A nanobody against the endonuclease MutS2

A tryptophan, the only one in our target sequence, sits on a beta strand with a helix to one side and a loop to the other. The target is the endonuclease MutS2 from ecological metagenomes, possibly just one domain of it, and the binder is a 125-residue nanobody. All the structures and changes in binding we discuss are predictions, not measurements.

Here is the target: MRGQTLDEAIMATDKFLDDAFIAQLNKVWVIHGKGTGVLRAGVRDYLKSHPQVKSYTFAPFNEGGDGVTVVELK

And here is the starting nanobody: EVQLLESGGGLVQPGGSLRLSCAASGRGFSKFSIGWFRQAPGKGREFVATIDSSGGSTYYGDSVKGRFTISRDNSKNTAYLQMNSLRAEDTAVYYCAALFVLGGLLPESEPYHYWGQGTQVTVSS

The predicted pose of the binder on its target:
């Protein structure tokens, strides 16, 4: 995801979540980084509106911290 | 669901080499990052190495960097750990694990979805 535009990151996230749903995973990790915060904020805004996302939270320190979002799927 | 089975462990002298394999069955191996972890008797689990789903990025624990190489062949649904210059302190049960992650690598064990049962590596003269 690093080095991508926001649009590219959202497209990658969308495909990743589709793959996770097909694989019947309930919990997945998305590494967006901290950077300027643009990718972090944009990806998380996308997750907020995604119909298959139950919840999303920043990872605890031992799972990558706030450069990582843990996504729970419905 | 992915099921993982490690192989290639055994007894080896200090300075020797072993290659571990992590064979996956089930769907979607090529979508997962793979990690190797190890656990010596009476110790906690230690991160060894991880490789992303494409094989393009790798990351190693400090204690094995320069001596161990992680790789994968997605056409064979298998990951490998080449272990060179083995030392007594490398003696452990080695586990492979699979993680569904986007955007990078995580060396922490808690996120990993699936785990193999482990293979014993013993380095002794």
């Amino acid at each position: 995801m690093r080095g991508q535009t926001l649009d590219e990151a959202i497209m990658a996230t969308d495909k990743f979540l589709d793959d996770a749903f097909i694989a019947q995973l309930n919990k997945v990790w998305v590494i967006h980084g901290k950077g300027t915060g643009v990718l972090r904020a944009g990806v998380r805004d996308y997750l907020k509106s995604h119909p298959q996302v139950k919840s999303y939270t920043f990872a605890p320190f031992n799972e990558g911290g706030d450069g990582v979002t843990v996504v729970e799927l419905k | 669901e992915v099921q993982l089975l490690e192989s290639g462990g055994g007894l080896v002298q200090p300075g020797g080499s072993l290659r571990l394999s992590c064979a996956a069955s089930g769907r979607g191996f090529s979508k997962f990052s793979i990690g190797w972890f190890r656990q010596a008797p009476g110790k906690g689990r230690e991160f060894v190495a991880t490789i992303d789903s494409s094989g393009g990025s790798t990351y190693y624990g400090d204690s094995v960097k320069g001596r161990f190489t992680i790789s994968r062949d997605n056409s064979k649904n298998t990951a490998y750990l080449q272990m060179n210059s083995l030392r007594a302190e490398d003696t452990a049960v080695y586990y492979c694990a699979a993680l569904f992650v986007l955007g990078g690598l995580l060396p922490e064990s808690e996120p990993y979805h699936y785990w193999g049962q482990g293979t014993q590596v013993t380095v002794s003269s």

Numbering runs sequentially along each chain, without an antibody scheme. Our tryptophan is Trp29, and the binder's CDR3 loop surrounds it with Val101, Leu106, Pro111 and His113. From CDR1, Lys31 forms a salt bridge with the target's Asp19. Every substitution is in the binder, and each mutant is built on and compared with the best design so far, which we call the reference.

We begin with glutamate 108 to asparagine. Provided this substitution is present, the binder's predicted grip stays about the same. The CDR3 glutamate lies against the target's loop residues Asn62 and Glu63. Asparagine keeps both, removes a negative charge and adds a hydrogen bond to the Asn62 backbone. That sounds helpful, but brings no clear gain, so the reference stays.

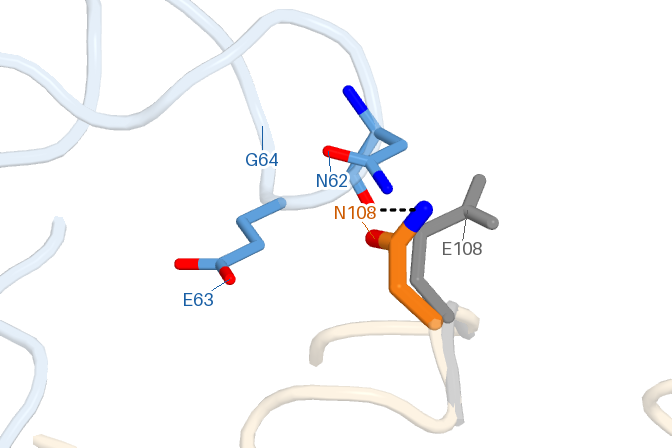
Glutamate 108 to asparagine beside the target's Asn62, Glu63 and Gly64, with the old side chain gray, the new one orange and target residues blue. In every panel, a dashed line is a polar contact in that particular model; only those that persist from model to model count as bonds in the text.

Next is leucine 102 to phenylalanine, and predicted affinity goes down sharply. This CDR3 leucine nestles among the target's Met1, Thr13, Phe16 and Val30, while its backbone hydrogen bonds to the backbone of Trp29 and Ile31. The mutant cannot be placed reliably, so we can only infer that a rigid ring fits this hollow poorly and disturbs the backbone pairing.

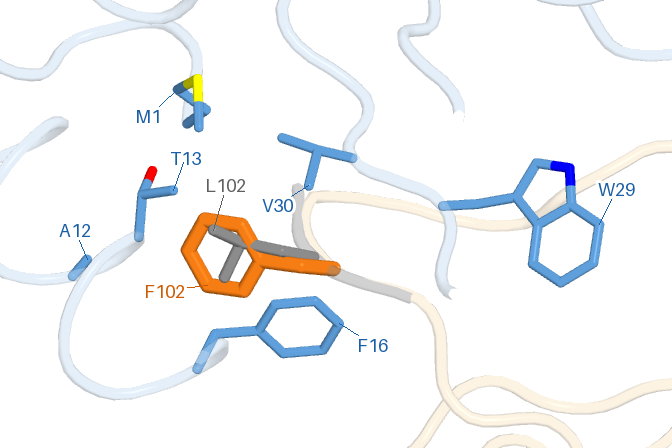
Leucine 102 to phenylalanine, with the target's Met1, Thr13, Phe16 and Val30.

Now take proline 111 to leucine. It would seem to leave computed affinity lower. Both side chains touch the target's Trp29 and Glu63, and the binder's Leu99 even gains contact with Trp29. The contacts don't explain the loss, and we keep proline.

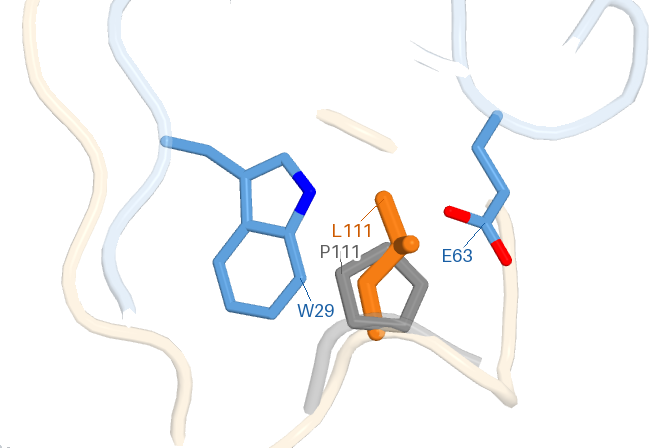
Proline 111 to leucine, with the target's Trp29 and Glu63.

We then combine leucine 102 to isoleucine, glycine 103 to valine and histidine 113 to tryptophan. Per the model, binding moves far downward. In the reference, Leu102 fills its hollow, Gly103 grazes the target's Met1 and Ile31, and His113 rests against its Leu25 and Trp29. No trustworthy complex emerges, and any of these CDR3 changes could be responsible.

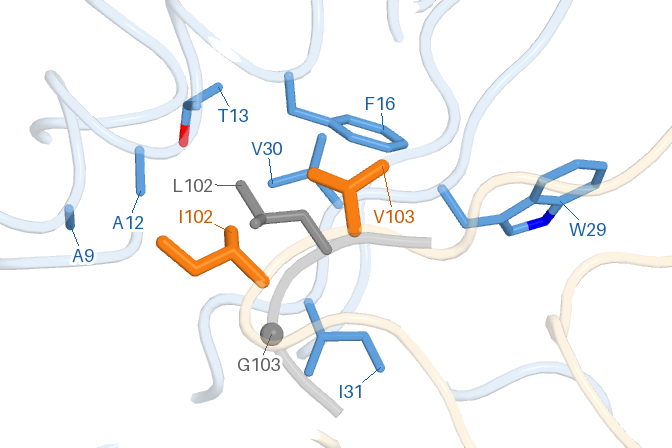
Leucine 102 to isoleucine and glycine 103 to valine, near the target's Phe16, Trp29, Val30 and Ile31.

With glycine 103 to valine, glycine 104 to phenylalanine and glutamate 108 to serine, the predicted hold loosens greatly. The glycines only brush the target, near Ile31, while Glu108 meets the target's loop. The mutant's position is uncertain. Glycine allows backbone turns that other residues resist, so CDR3 may lose its shape, but we cannot separate the substitutions.

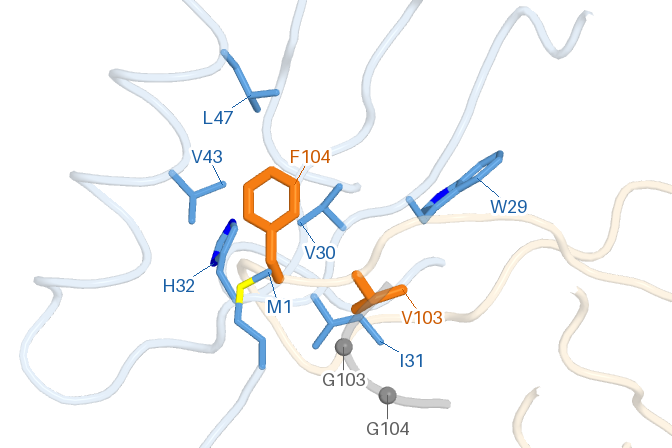
Glycine 104 to phenylalanine and glycine 103 to valine, laid onto the earlier design's pose near the target's Met1, Val30 and Ile31.

For the leucine 106 to tyrosine mutant, predicted affinity falls a long way. Leucine covers the target's Trp29 and Ile31. Tyrosine keeps Trp29, reaches Val68 and hydrogen bonds to Glu63, including its backbone, but gives up Ile31. The binder's Glu108 also loses Asn62, and its Pro111 loses Glu63. The new hydrogen bonds apparently cannot repay the disrupted packing.

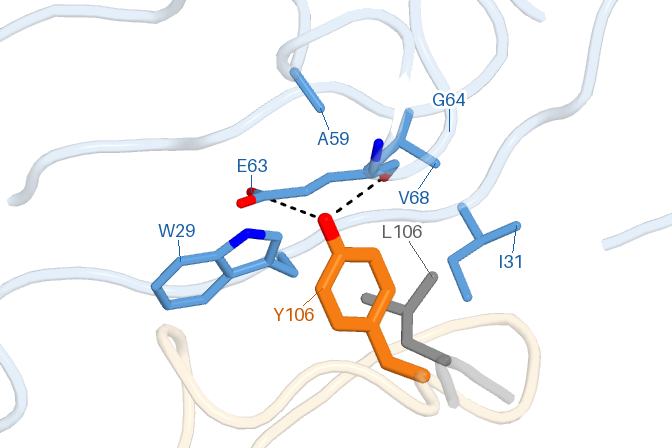
Leucine 106 to tyrosine, with the target's Trp29, Ile31, Glu63 and Val68.

Proline 111 to valine would seem to leave modelled affinity higher, and this mutant becomes the reference. Valine keeps the target's Trp29 and Glu63, while the binder's Leu99 gains Trp29 and its Glu110 gains Asn62. Leucine at 111 also brought in Leu99, so that contact alone is no explanation. Perhaps compact valine fits where the longer leucine crowds.

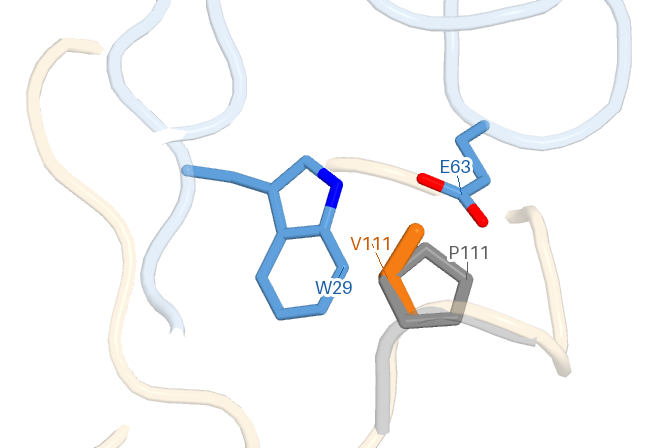
Proline 111 to valine, with the target's Trp29 and Glu63.

Now consider valine 101 to glycine, glutamate 110 to aspartate and valine 111 to leucine. In the model, binding drops steeply, and no dependable arrangement is found. Glycine removes a side chain that covers the target's Trp29 and Ile31, aspartate shortens one that reaches its Asn62, and leucine at 111 has already fared poorly. Each could contribute.

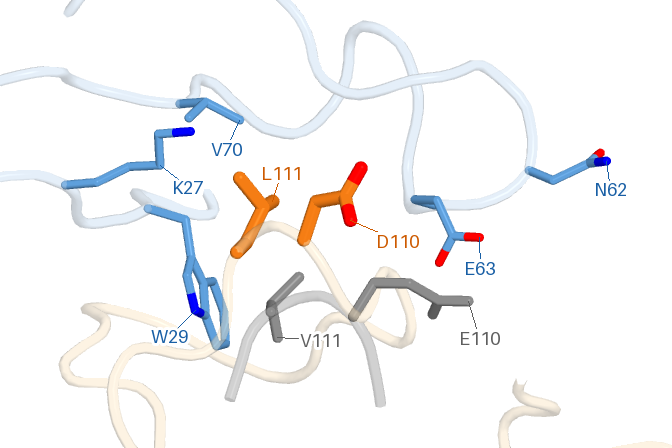
Valine 111 to leucine and glutamate 110 to aspartate, near the target's Trp29, Asn62 and Glu63.

Provided phenylalanine 100 to valine is present, the binder's hold is expected to loosen markedly. The CDR3 ring spans the target's Phe16, Asp19, Ala20, Leu25 and Val28. Valine gains a backbone hydrogen bond with Trp29 but falls short of Asp19 and Ala20, and the binder's His113 loses Leu25. This pocket probably needs a side chain long enough to reach along the helix.

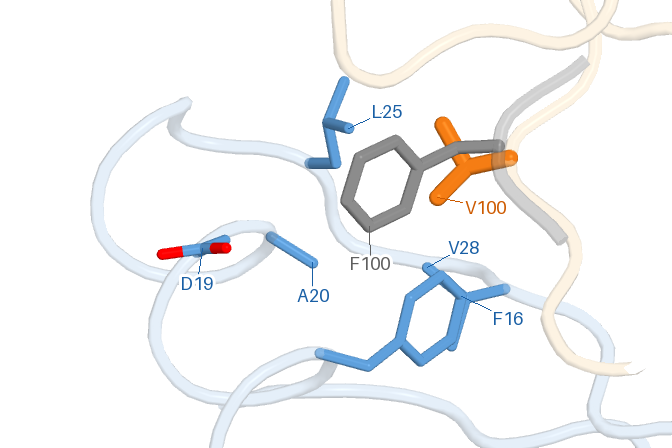
Phenylalanine 100 to valine, with the target's Phe16, Asp19, Ala20, Leu25 and Val28.

For glycine 103 to isoleucine, glycine 104 to threonine and leucine 105 to methionine together, predicted affinity goes far down. The original residues only skim the target around Ile31, and the mutant has no reliable placement. Both glycines give way to residues that branch next to the backbone, which might strain the loop, though none is tested alone.

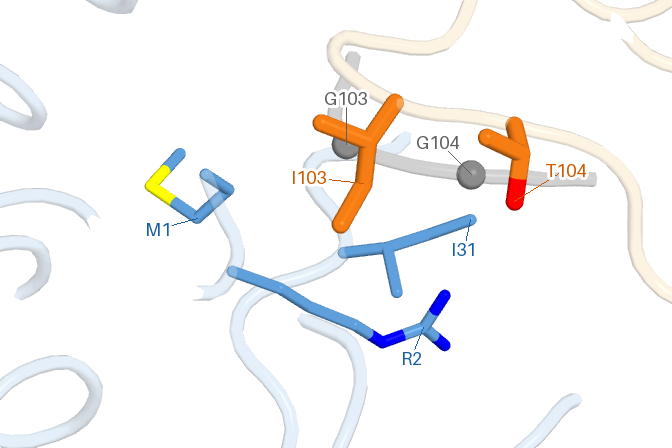
Glycine 103 to isoleucine and glycine 104 to threonine, near the target's Met1, Arg2 and Ile31.

Over in CDR1, it would seem that phenylalanine 32 to leucine leaves predicted affinity lower. The ring touches the target's Leu25, whereas leucine makes no lasting contact. Being hydrophobic is apparently not enough without the reach, and Phe32 stays.

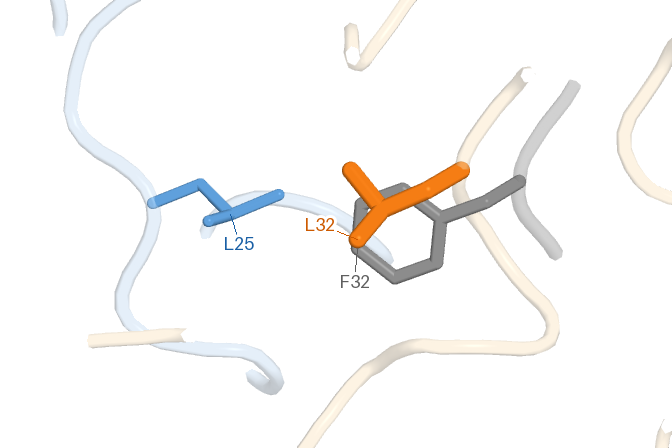
Phenylalanine 32 to leucine, with the target's Leu25.

Next come glycine 28 to leucine, phenylalanine 100 to methionine and glutamate 108 to asparagine. Per the model, binding moves upward, and all three enter the reference. Where glycine had no steady contact, CDR1's Leu28 meets Ile22 and Ala23 on the target's helix. Met100 gives up the target's Val28 but, unlike valine, still reaches Asp19 and Ala20. Asn108 again bonds to the Asn62 backbone. Since asparagine alone was neutral earlier, the new hydrophobic patch is a tempting explanation, but neither Leu28 nor Met100 is isolated.

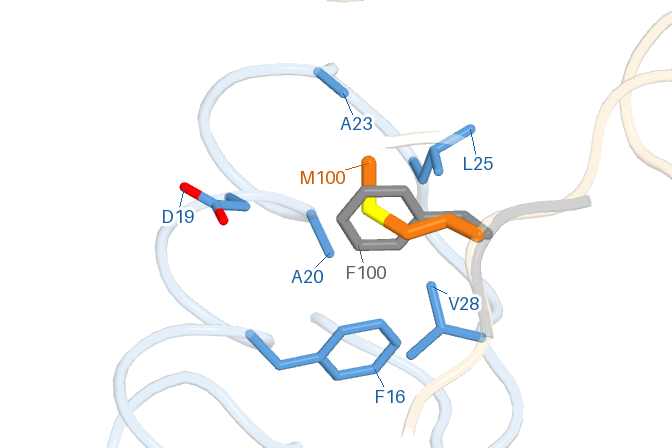
Phenylalanine 100 to methionine, with the target's Phe16, Asp19, Ala20 and Leu25.

Given asparagine 108 to serine, the predicted hold is about unchanged. Serine keeps the hydrogen bond to the target's Asn62 backbone but loses the packing against Asn62 and Glu63. The binder's Glu110 gains a hydrogen bond to Asn62, yet comes close to the like charge of Glu63. These effects may cancel, and the reference keeps asparagine.

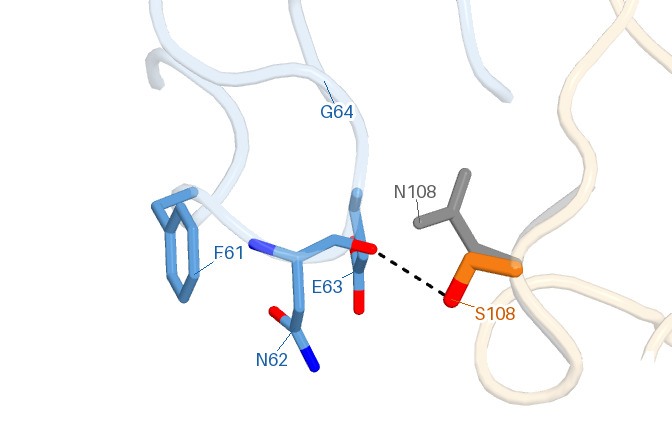
Asparagine 108 to serine, with the target's Phe61, Asn62, Glu63 and Gly64.

With valine 101 to phenylalanine, leucine 105 to phenylalanine and histidine 113 to methionine, predicted affinity goes down heavily. Val101 and His113 both border the target's Trp29, while Leu105 just grazes its Ile31. A ring at 101 might overcrowd the strand, but with several changes and no credible complex, that is a guess.

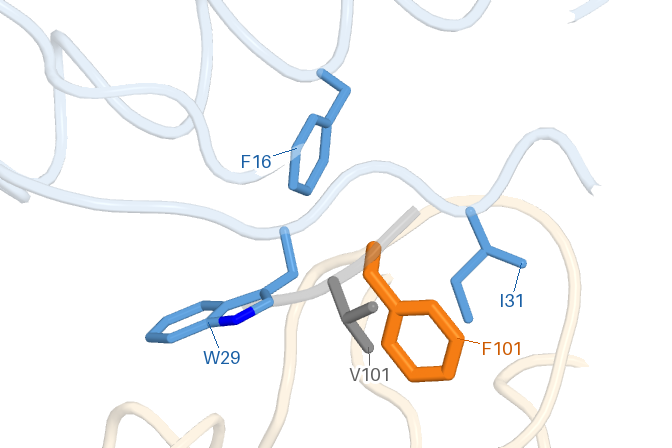
Valine 101 to phenylalanine, with the target's Phe16, Trp29 and Ile31.

Histidine 113 to valine, on its own, appears to leave computed affinity lower. The histidine ring bridges the target's Leu25 and Trp29. Valine loses the first and scarcely reaches the second, suggesting that it is too short for the gap. We keep histidine.

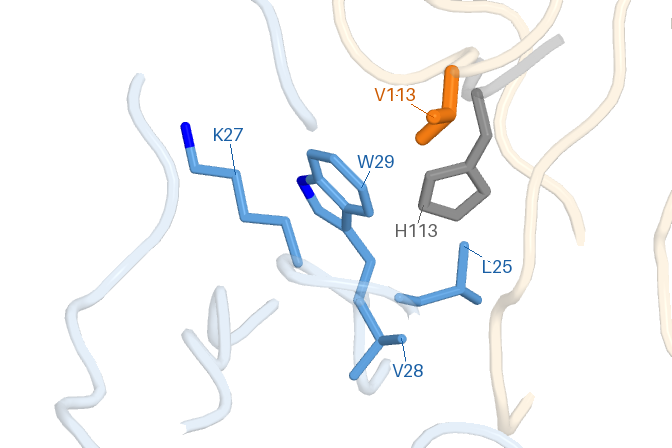
Histidine 113 to valine, with the target's Leu25 and Trp29.

After glycine 103 to phenylalanine, modelled binding moves neither clearly up nor down. Where glycine only brushed the target, the ring meets Met1, Gln4, Ala9, Ala12, Val30 and Ile31, although the binder's Leu102 loses Met1. More contact brings no evident gain, so glycine stays. Still, there is room here, and lack of space at 103 is an unlikely explanation for the earlier combinations.

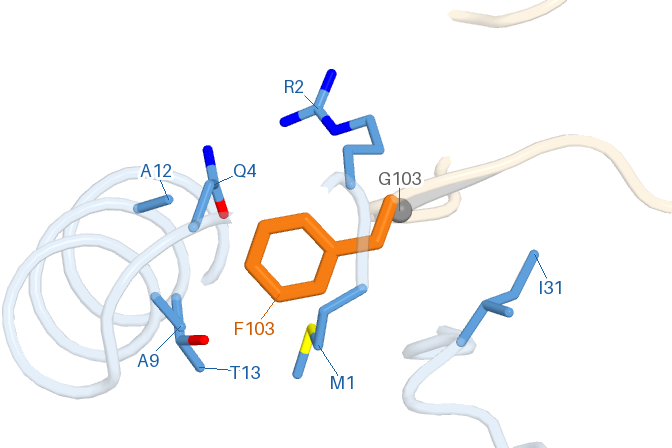
Glycine 103 to phenylalanine, with the target's Met1, Gln4, Ala9, Ala12 and Ile31.

Provided leucine 106 to serine is present, the hold is predicted to loosen. Leucine's contacts with the target's Trp29 and Ile31 vanish. The binder's Asn108 also loses its packing against Asn62 and Glu63, and its Glu110 approaches the negative Glu63. Taken with tyrosine, this suggests that leucine both covers the strand and steadies the neighboring part of CDR3.

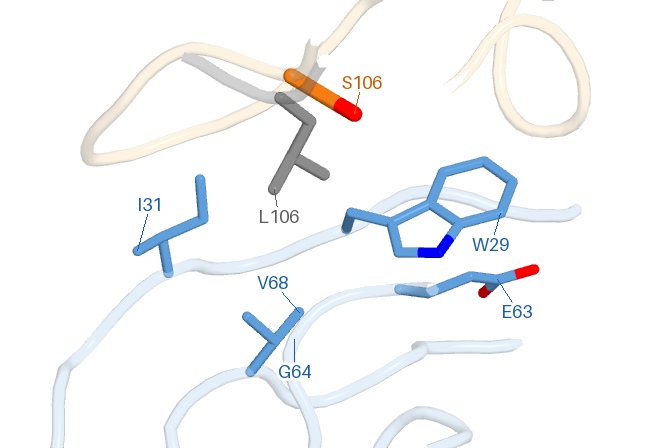
Leucine 106 to serine, with the target's Trp29, Ile31, Glu63 and Val68.

The best design overall therefore carries glycine 28 to leucine, phenylalanine 100 to methionine, glutamate 108 to asparagine and proline 111 to valine. It is predicted to bind far better than the start, with a confidently modelled interface.

Its sequence is: EVQLLESGGGLVQPGGSLRLSCAASGRLFSKFSIGWFRQAPGKGREFVATIDSSGGSTYYGDSVKGRFTISRDNSKNTAYLQMNSLRAEDTAVYYCAALMVLGGLLPNSEVYHYWGQGTQVTVSS

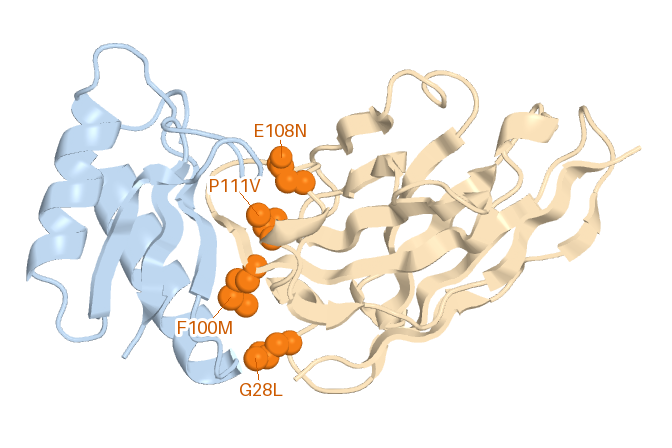
The whole final complex, with the target pale blue, the binder pale orange and side chains that differ from the start as orange spheres.

So what does this target want? The predictions favor close hydrophobic cover for its strand around Trp29 and Ile31, from the binder's Leu99, Val101, Leu106 and Val111, with Leu102 filling the hollow by Phe16 and pairing backbone to backbone. Toward the target's helix and Leu25, they favor reach: methionine or phenylalanine at 100, and rings at 32 and 113. The best design also has Leu28 against Ile22 and Ala23, and retains the salt bridge from Lys31 to Asp19. Beside the target's Asn62 and Glu63, position 108 tolerates several polar side chains.

The predictions discourage phenylalanine at 102, tyrosine or serine at 106, leucine at 32 or 111, and valine at 100 or 113. They also counsel caution with combinations that replace Val101 or both glycines at 103 and 104. Throughout, they appear to reward side chains that fit more than extra contacts or hydrogen bonds for their own sake.